The site considered here asks a small helical protein to cover exposed aromatic and aliphatic side chains while accommodating the charged groups around them. It belongs to an Activator of Hsp90 ATPase homologue 1/2-like C-terminal domain-containing protein from Bacteroidota, and the binder is a 65-residue minibinder. Every structure and effect described below comes from computational prediction, and none is measured.

Target sequence: MKPGNLVATVLVGSPLDIVWKNWITPEDIKKWNIPFDNWCCPVVENEVKEGGRFFFRMETKDGREGFDHKGKYDEVIPLQYIKYTQDDGRKSVIEFQQIDRNTIVRESFEPEKLVPDEVQQEFCQSVLQRFKTYVEEKDEIAEQIKSG

Starting binder sequence: MLTEEEIIELIRKAKEENEGGSAREIAEKLVDKLTEDDLRPLMSDGSYPLAYFAEVILEVKRERR

Modelled complex:
Amino acid sequence: MKPGNLVATVLVGSPLDIVWKNWITPEDIKKWNIPFDNWCCPVVENEVKEGGRFFFRMETKDGREGFDHKGKYDEVIPLQYIKYTQDDGRKSVIEFQQIDRNTIVRESFEPEKLVPDEVQQEFCQSVLQRFKTYVEEKDEIAEQIKSG
Amino acid sequence: MLTEEEIIELIRKAKEENEGGSAREIAEKLVDKLTEDDLRPLMSDGSYPLAYFAEVILEVKRERR
């Protein structure tokens, strides 16, 4: 862990291979990587390998505001961690660890200087919580179909 | 229209006045000091956390209309 980084963590009630797939797959990212309910993520390009790039377009549903979240993957070890650098130079590490049938997802990131640390922590934690909810609800639906 | 340095100082002061506060609580310290025109460039030219914060401030402004 790098000094000065902020950390957010979530425990996802799904196995590591399922959590990993949902983290990297563009069609899943479009559904969970939303900062607010009135926003959407209409474009995801995600080349998850060393030297690959990512590009996520975030927009309000009314189309009035939007921004691009983009950068480059510095290192990718499948099912273990992802290191990436955003285009503004800030670095992040995402770590995955399976515990029993669950997966810990931990994100450590360099904070943006203009935004209070508390706000950035809340932001990252809220996105991780949306991811957890998305994966767990998708998993429950799949189990119900098998059981039905 | 405020400069980037002026916006940074306002944000820093709001953080100090609401130490340990939530995004919403910090945004409430800024809502009367930043206009929508001050905030709009933050949502299009800023970082993801900055766009998030700007939207939180805008939500507070809309609720107070």

Each design edits the parent sequence, meaning the best binder so far, and is compared with it. Edited positions always belong to the binder.

## Design 1: I26L/Y48F

I26, in helix 2, rests on target P116, while Y48, in helix 4, lies against target P35, M58, F67 and F123. The I26L/Y48F variant is thought to leave the binder less able to bind. No reliable pose emerges, so the altered branching and the missing hydroxyl cannot be judged separately.

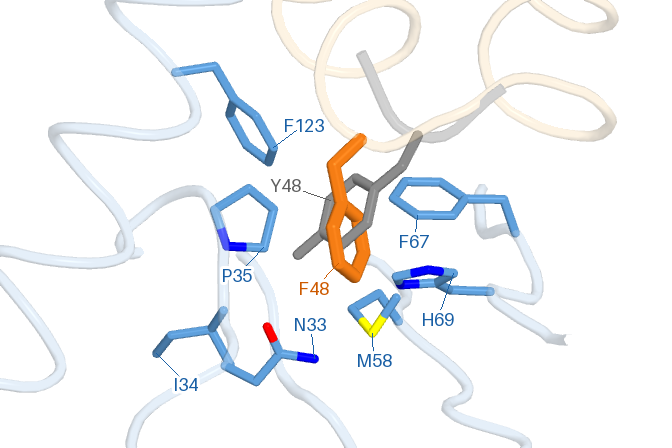
Y48F near target P35, M58, F67 and F123, with the old side chain gray, the new one orange and target residues blue. Only one of the repeated predictions is pictured each time, with dashes for its possible hydrogen bonds; some don't hold up in repeat predictions, and the text doesn't count them.

## Design 2: R40N/F53Y

R40, in helix 3, forms a salt bridge with target E65 close to the like-charged target R64, and F53, in helix 4, covers target P116 and V119. If we introduce R40N/F53Y, we see looser predicted binding, and the binder's placement is uncertain. Removing the charge or bringing a hydroxyl onto a nonpolar surface could each be responsible.

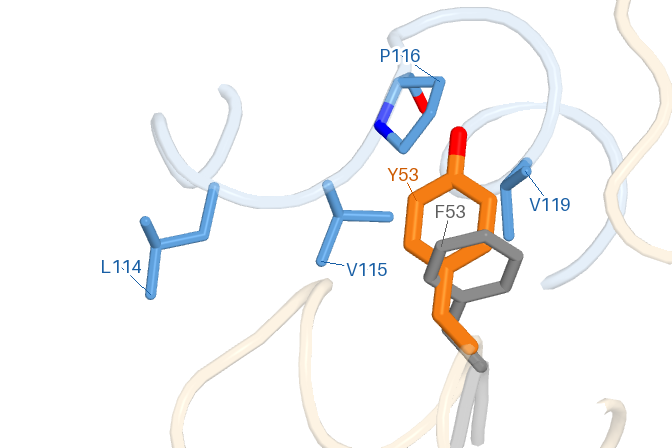
F53Y, laid onto the earlier pose, beside target V115, P116 and V119.

## Design 3: L50Y

L50, in helix 4, sits against target L114 and V115. The L50Y form is predicted to grip the target far less tightly. Its pose is unresolved, but a long phenolic side chain plausibly fails to fit where leucine meets these aliphatic neighbours.

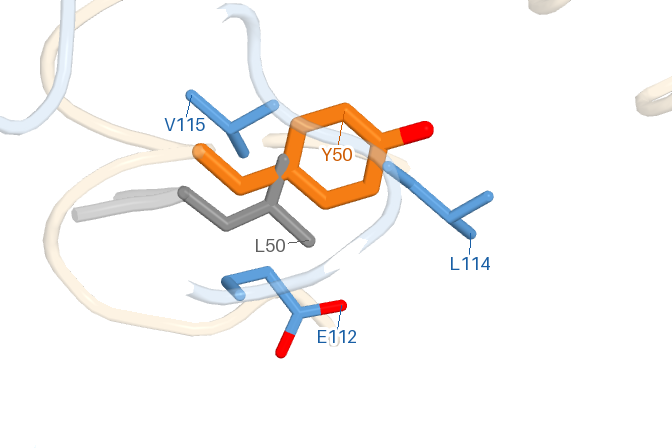
L50Y beside target E112, L114 and V115.

## Design 4: F53H

This edit replaces only the phenyl ring that covers target P116 and V119. Applied to the parent sequence, F53H strongly disfavors predicted binding. There is no dependable structure to inspect, although a smaller, polar imidazole is probably a poor cover for proline and valine.

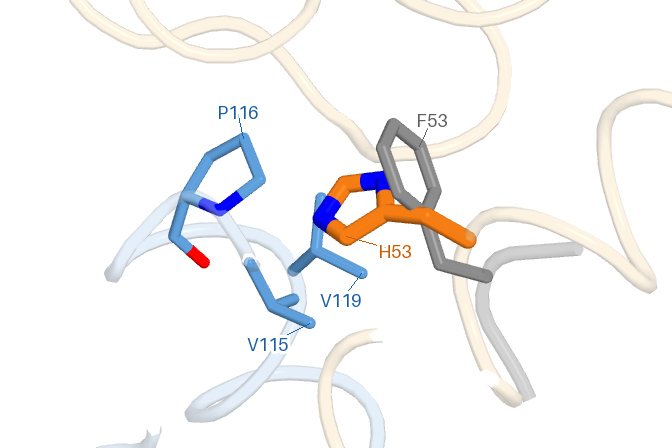
F53H, laid onto the earlier pose, with target V115, P116 and V119.

## Design 5: I26V/Y48F

I26V shortens the side chain touching target P116, and Y48F removes the hydroxyl from the ring beside target F67 and F123. Together they are expected to yield a looser binder, again without a trustworthy pose. Y48F is shared with design 1, but both designs also change I26, so the cause remains open.

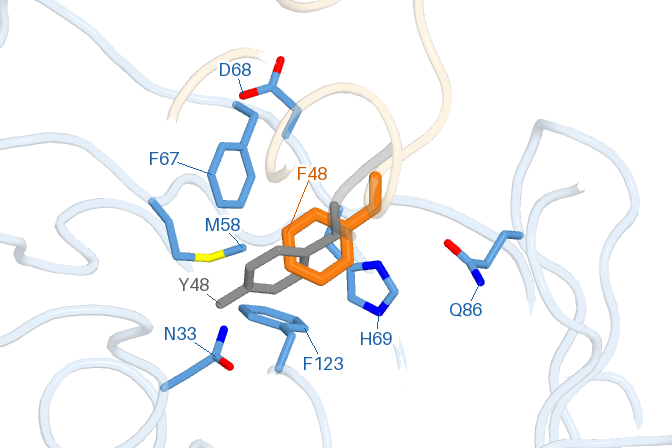
Y48F among target M58, F67, H69 and F123.

## Design 6: S44N/Y48D

S44, in helix 3, only grazes target E65 and G66, whereas Y48 reaches across target P35, M58, F67 and F123. After S44N/Y48D, the computed affinity is about the same, and the parent sequence is kept.

N44 hydrogen-bonds to target E65 and the G66 backbone. D48 still meets target F67 and F123 and hydrogen-bonds to H69, while binder E59 leaves target F36. The new polar bonds may offset lost packing, or the large ring may contribute little.

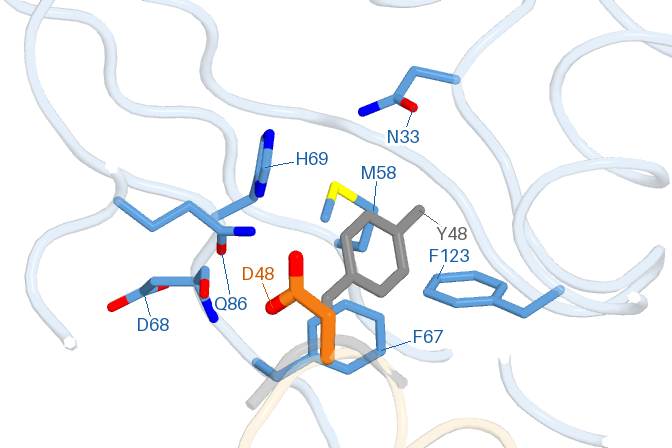
Y48D near target F67, H69 and F123.

## Design 7: E55K/E59Y

E55 and E59, both in helix 4, touch target F36, and E55 also hydrogen-bonds to target N38. The E55K/E59Y variant is thought to be less able to bind. Its orientation is poorly defined; lysine cannot accept a hydrogen bond as glutamate does, but the added bulk at 59 may also matter.

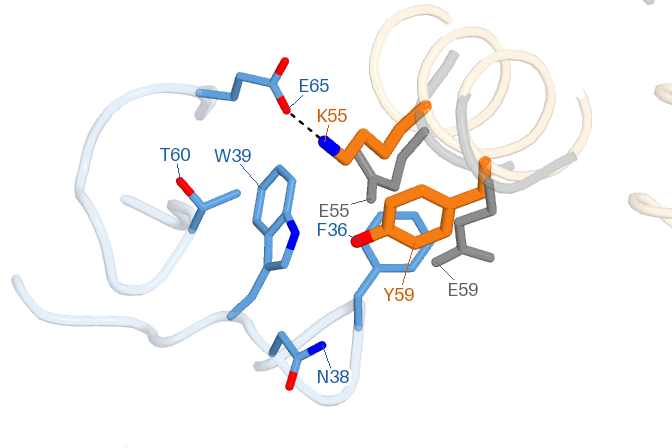
E55K and E59Y near target F36, N38 and W39.

## Design 8: P49A/V56L

In helix 4, P49 contacts target V115, Q120 and F123, and V56 contacts target F36. With P49A/V56L we see tighter predicted binding, and this becomes the parent sequence.

A49 keeps proline's partners, while L56 only brushes target F36 and E122. Elsewhere, binder I26 reaches target E118, binder S44 bonds to the target G66 backbone, and binder A23 trades its backbone hydrogen bond to target E122 for packing. Alanine and leucine both favor helices, so the pair may help by letting the binder settle differently.

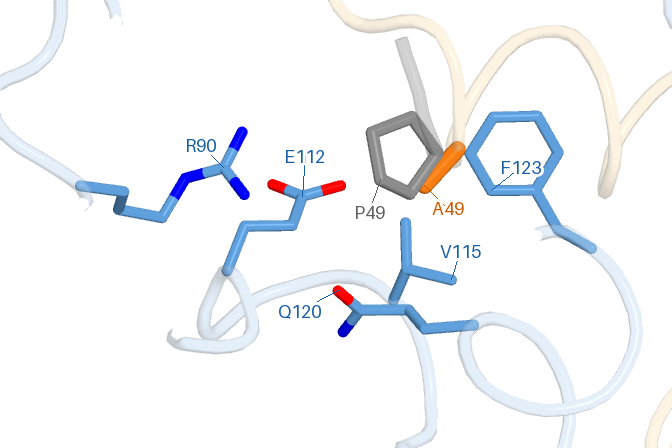
P49A facing target V115, Q120 and F123.

## Design 9: Y48P

In the updated parent sequence, Y48 hydrogen-bonds to target N33 and touches P35, M58, F67, H69 and F123. The Y48P form is modelled to grip the target more tightly and is carried forward.

Of these partners, P48 keeps only F67 and F123. Binder A49 gains target E112, and binder S44 loses its bond to the target G66 backbone. Proline suits the first turn of a helix, so a compact, rigid start to helix 4 may be worth more than tyrosine's reach.

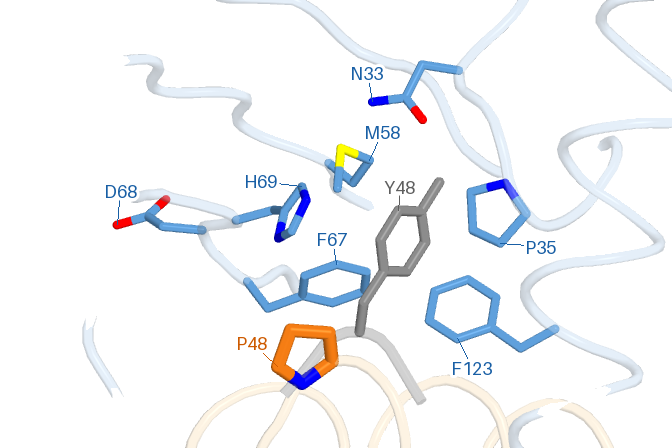
Y48P near target N33, F67 and F123.

## Design 10: P48A/E55D

P48 rests on target F67 and F123, while E55 touches target F36 and W39 and hydrogen-bonds to N38. Applied to the parent sequence, P48A/E55D disfavors binding in the prediction.

A48 keeps the same partners, but the shorter D55 bonds to target W39 in place of N38. Binder K15, A49 and F53 also lose contacts with target K113, E112 and V115, respectively. Either lost rigidity at 48 or lost reach at 55 could explain this.

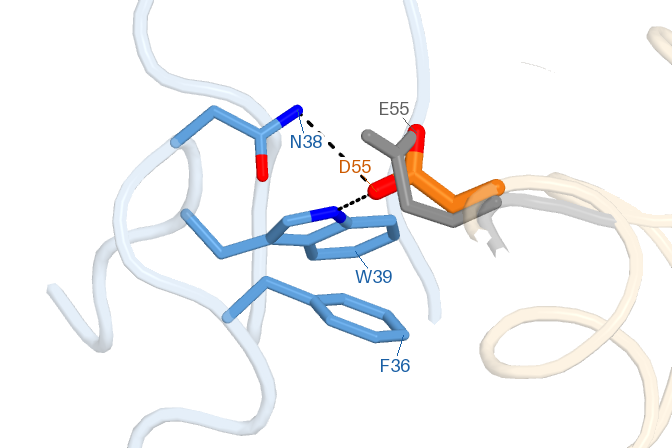
E55D beside target F36, N38 and W39.

## Design 11: N18F

N18 lies in the loop after helix 1, in marginal contact with target E118. N18F is predicted to yield a looser binder.

The ring finds no stable partner. Binder K15 exchanges its hydrogen bond to the target K113 backbone for a salt bridge with D117, and binder F53 loses target V115. An exposed hydrophobe probably offers little beside this acidic edge.

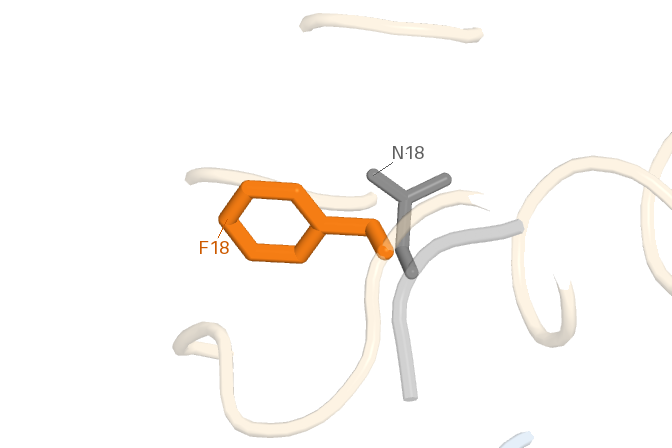
N18F, with no target residue close enough to be drawn.

## Design 12: I11E/F53L

I11, in helix 1, contacts target L114, and F53 spans target V115, P116 and V119. After I11E/F53L, the computed affinity is much lower.

The binder shifts: E11 leaves target L114 and merely skims target L11, L53 retains only target V119, and binder K15 loses target K113 and P116. New contacts from binder A23 and L56 do not appear to compensate. Both edits remove nonpolar cover from one stretch of the target, a likely reason for the shift.

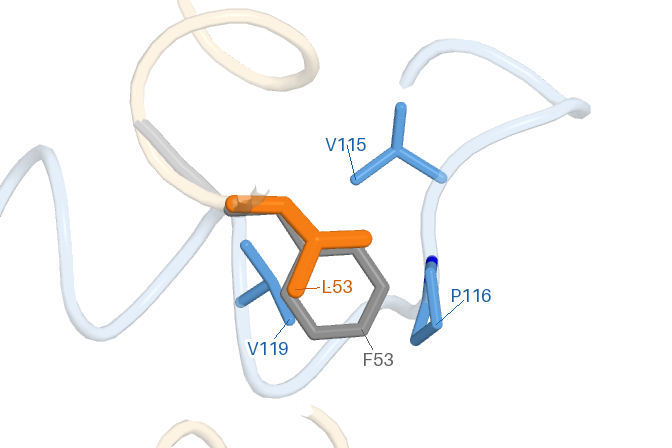
F53L with target V115, P116 and V119.

## Design 13: I8N/R12K

In helix 1, I8 touches target L114, while R12 has no persistent partner. The I8N/R12K variant is thought to be better able to bind, and it becomes the parent sequence.

N8 still touches target L114, K12 remains free, and the distant binder S44 regains its bond to the target G66 backbone. These contacts do not readily explain the gain.

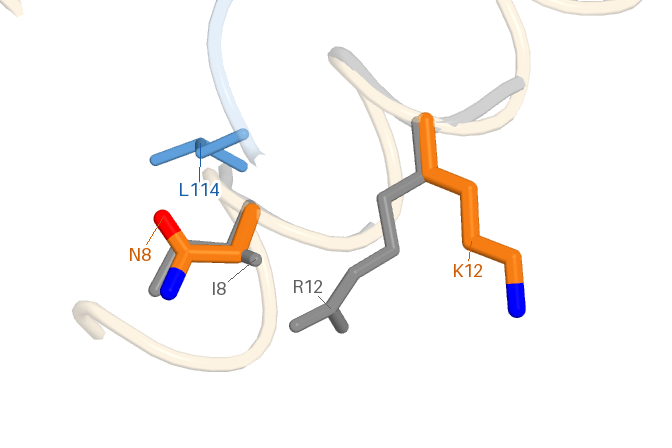
I8N and R12K near target L114.

## Design 14: P48W/A49E

P48 meets target F67 and F123, and A49 fits against target E112, V115 and Q120. Introducing P48W/A49E gives looser predicted binding.

W48 spreads onto target N33, M58 and H69, and E49 forms a salt bridge with target R90, but binder S47 loses its hydrogen bond to target E112. The extra contacts may not repay crowding the start of helix 4 and placing an acid beside target E112.

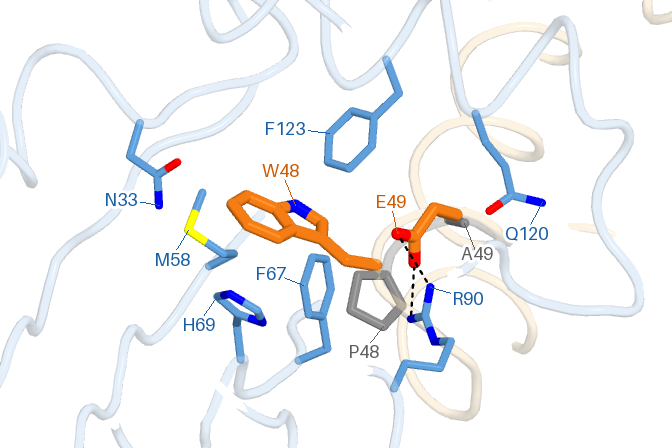
P48W and A49E among target F67, H69, R90, Q120 and F123.

## Design 15: R40N/P48F

R40 lies along target E65 and forms a salt bridge with it, while P48 contacts target F67 and F123. The R40N/P48F form is expected to grip the target far less tightly.

N40 scarcely reaches target E65, although F48 adds target P35 and M58. The lost ion pair and the replacement of proline with a large ring may both contribute.

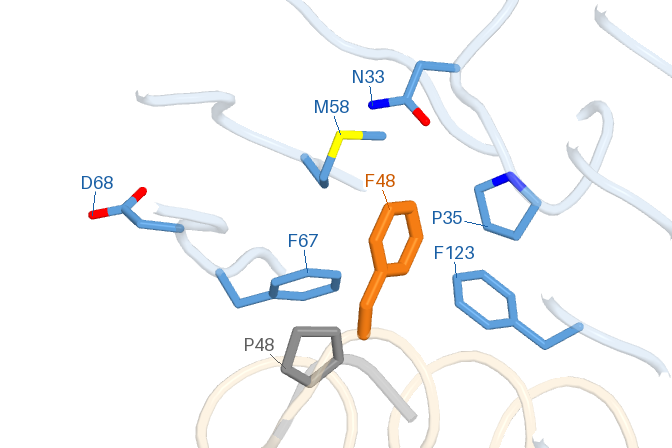
P48F among target P35, M58, F67 and F123.

## Design 16: R40E/F53L

R40 pairs with target E65, and F53 covers target P116 and V119. Applied to the parent sequence, R40E/F53L is computed to disfavor binding.

E40 now puts a negative charge near target E65, L53 loses target P116, and binder S44 loses its bond to the target G66 backbone. Repulsion and reduced nonpolar cover are both plausible causes.

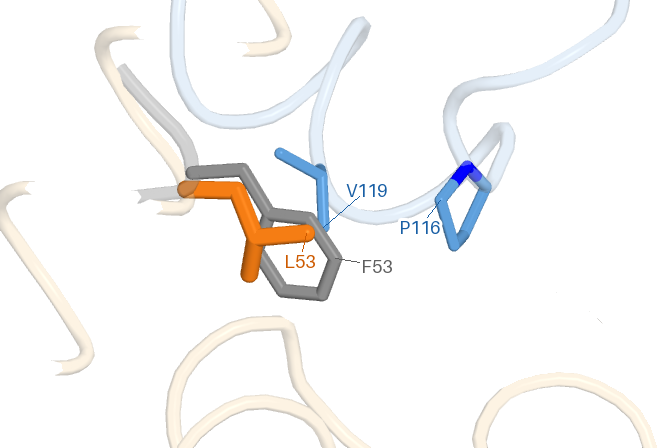
F53L beside target P116 and V119.

## Design 17: S44N/E55D

S44 hydrogen-bonds to target E65 and the G66 backbone, while E55 touches target F36 and bonds to N38. S44N/E55D yields a looser binder in the prediction.

N44 keeps only the backbone bond, D55 again switches from target N38 to W39, and binder E59 leaves target F36. The repeat of design 10's switch suggests that glutamate's length matters, though E55D is never tested alone.

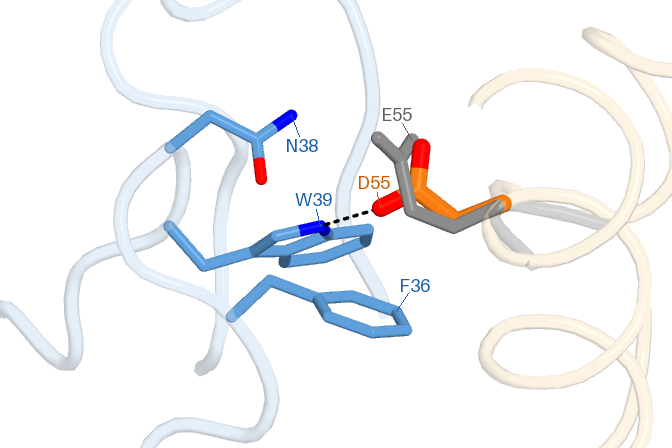
E55D with target F36, N38 and W39.

## Design 18: K12R/E59N

K12 has no lasting target contact, and E59 rests against target F36. After K12R/E59N, the predicted affinity is higher, and both edits are kept.

R12 lightly touches target L114, and N59 nearly withdraws from target F36. Removing a charge beside an aromatic ring may help, but such faint contacts leave the reason uncertain.

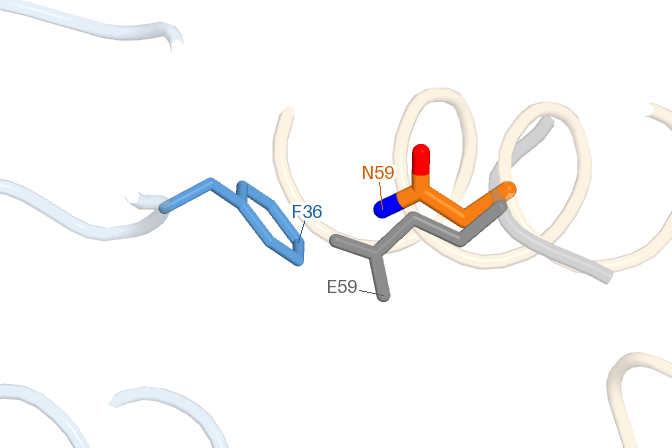
E59N beside target F36.

## What the target asks of a binder

Design 18 is the best overall, with a confidently modelled interface and far better predicted binding than the start. It carries I8N/Y48P/P49A/V56L/E59N, position 12 having returned to arginine.

Final binder sequence: MLTEEEINELIRKAKEENEGGSAREIAEKLVDKLTEDDLRPLMSDGSPALAYFAELILNVKRERR

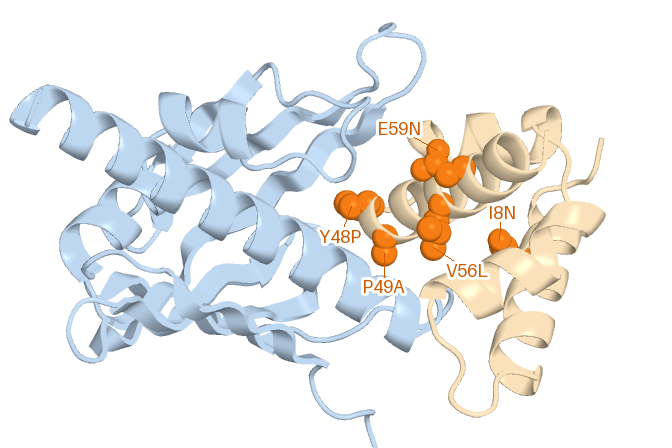
The final complex, with the target pale blue, the binder pale orange and side chains that differ from the start as orange spheres.

The predictions favor an interface centered on binder helix 4. L50 and F53 cover the target's nonpolar L114, V115, P116 and V119, supported by binder I11 and I26; tyrosine at 50 and histidine at 53 are each very costly in the models. Compact residues are favored where the helix begins, with proline at 48 against target F67 and F123 and alanine at 49. Binder A51 meets target F67 and binder Y52 spans target F36, V119 and F123, though neither is varied.

Around this core, the favored design uses polar side chains: E55 bonds to target N38, S44 to E65 and G66, S47 to E112, and N18 to E118. Arginine is retained at 40, although its salt bridge is absent from the final model. The predictions argue against bulk at 48 to 50, polar or smaller residues at 53, an exposed ring at 18, and replacing R40 or E55, with the caution that much of this evidence comes from paired edits.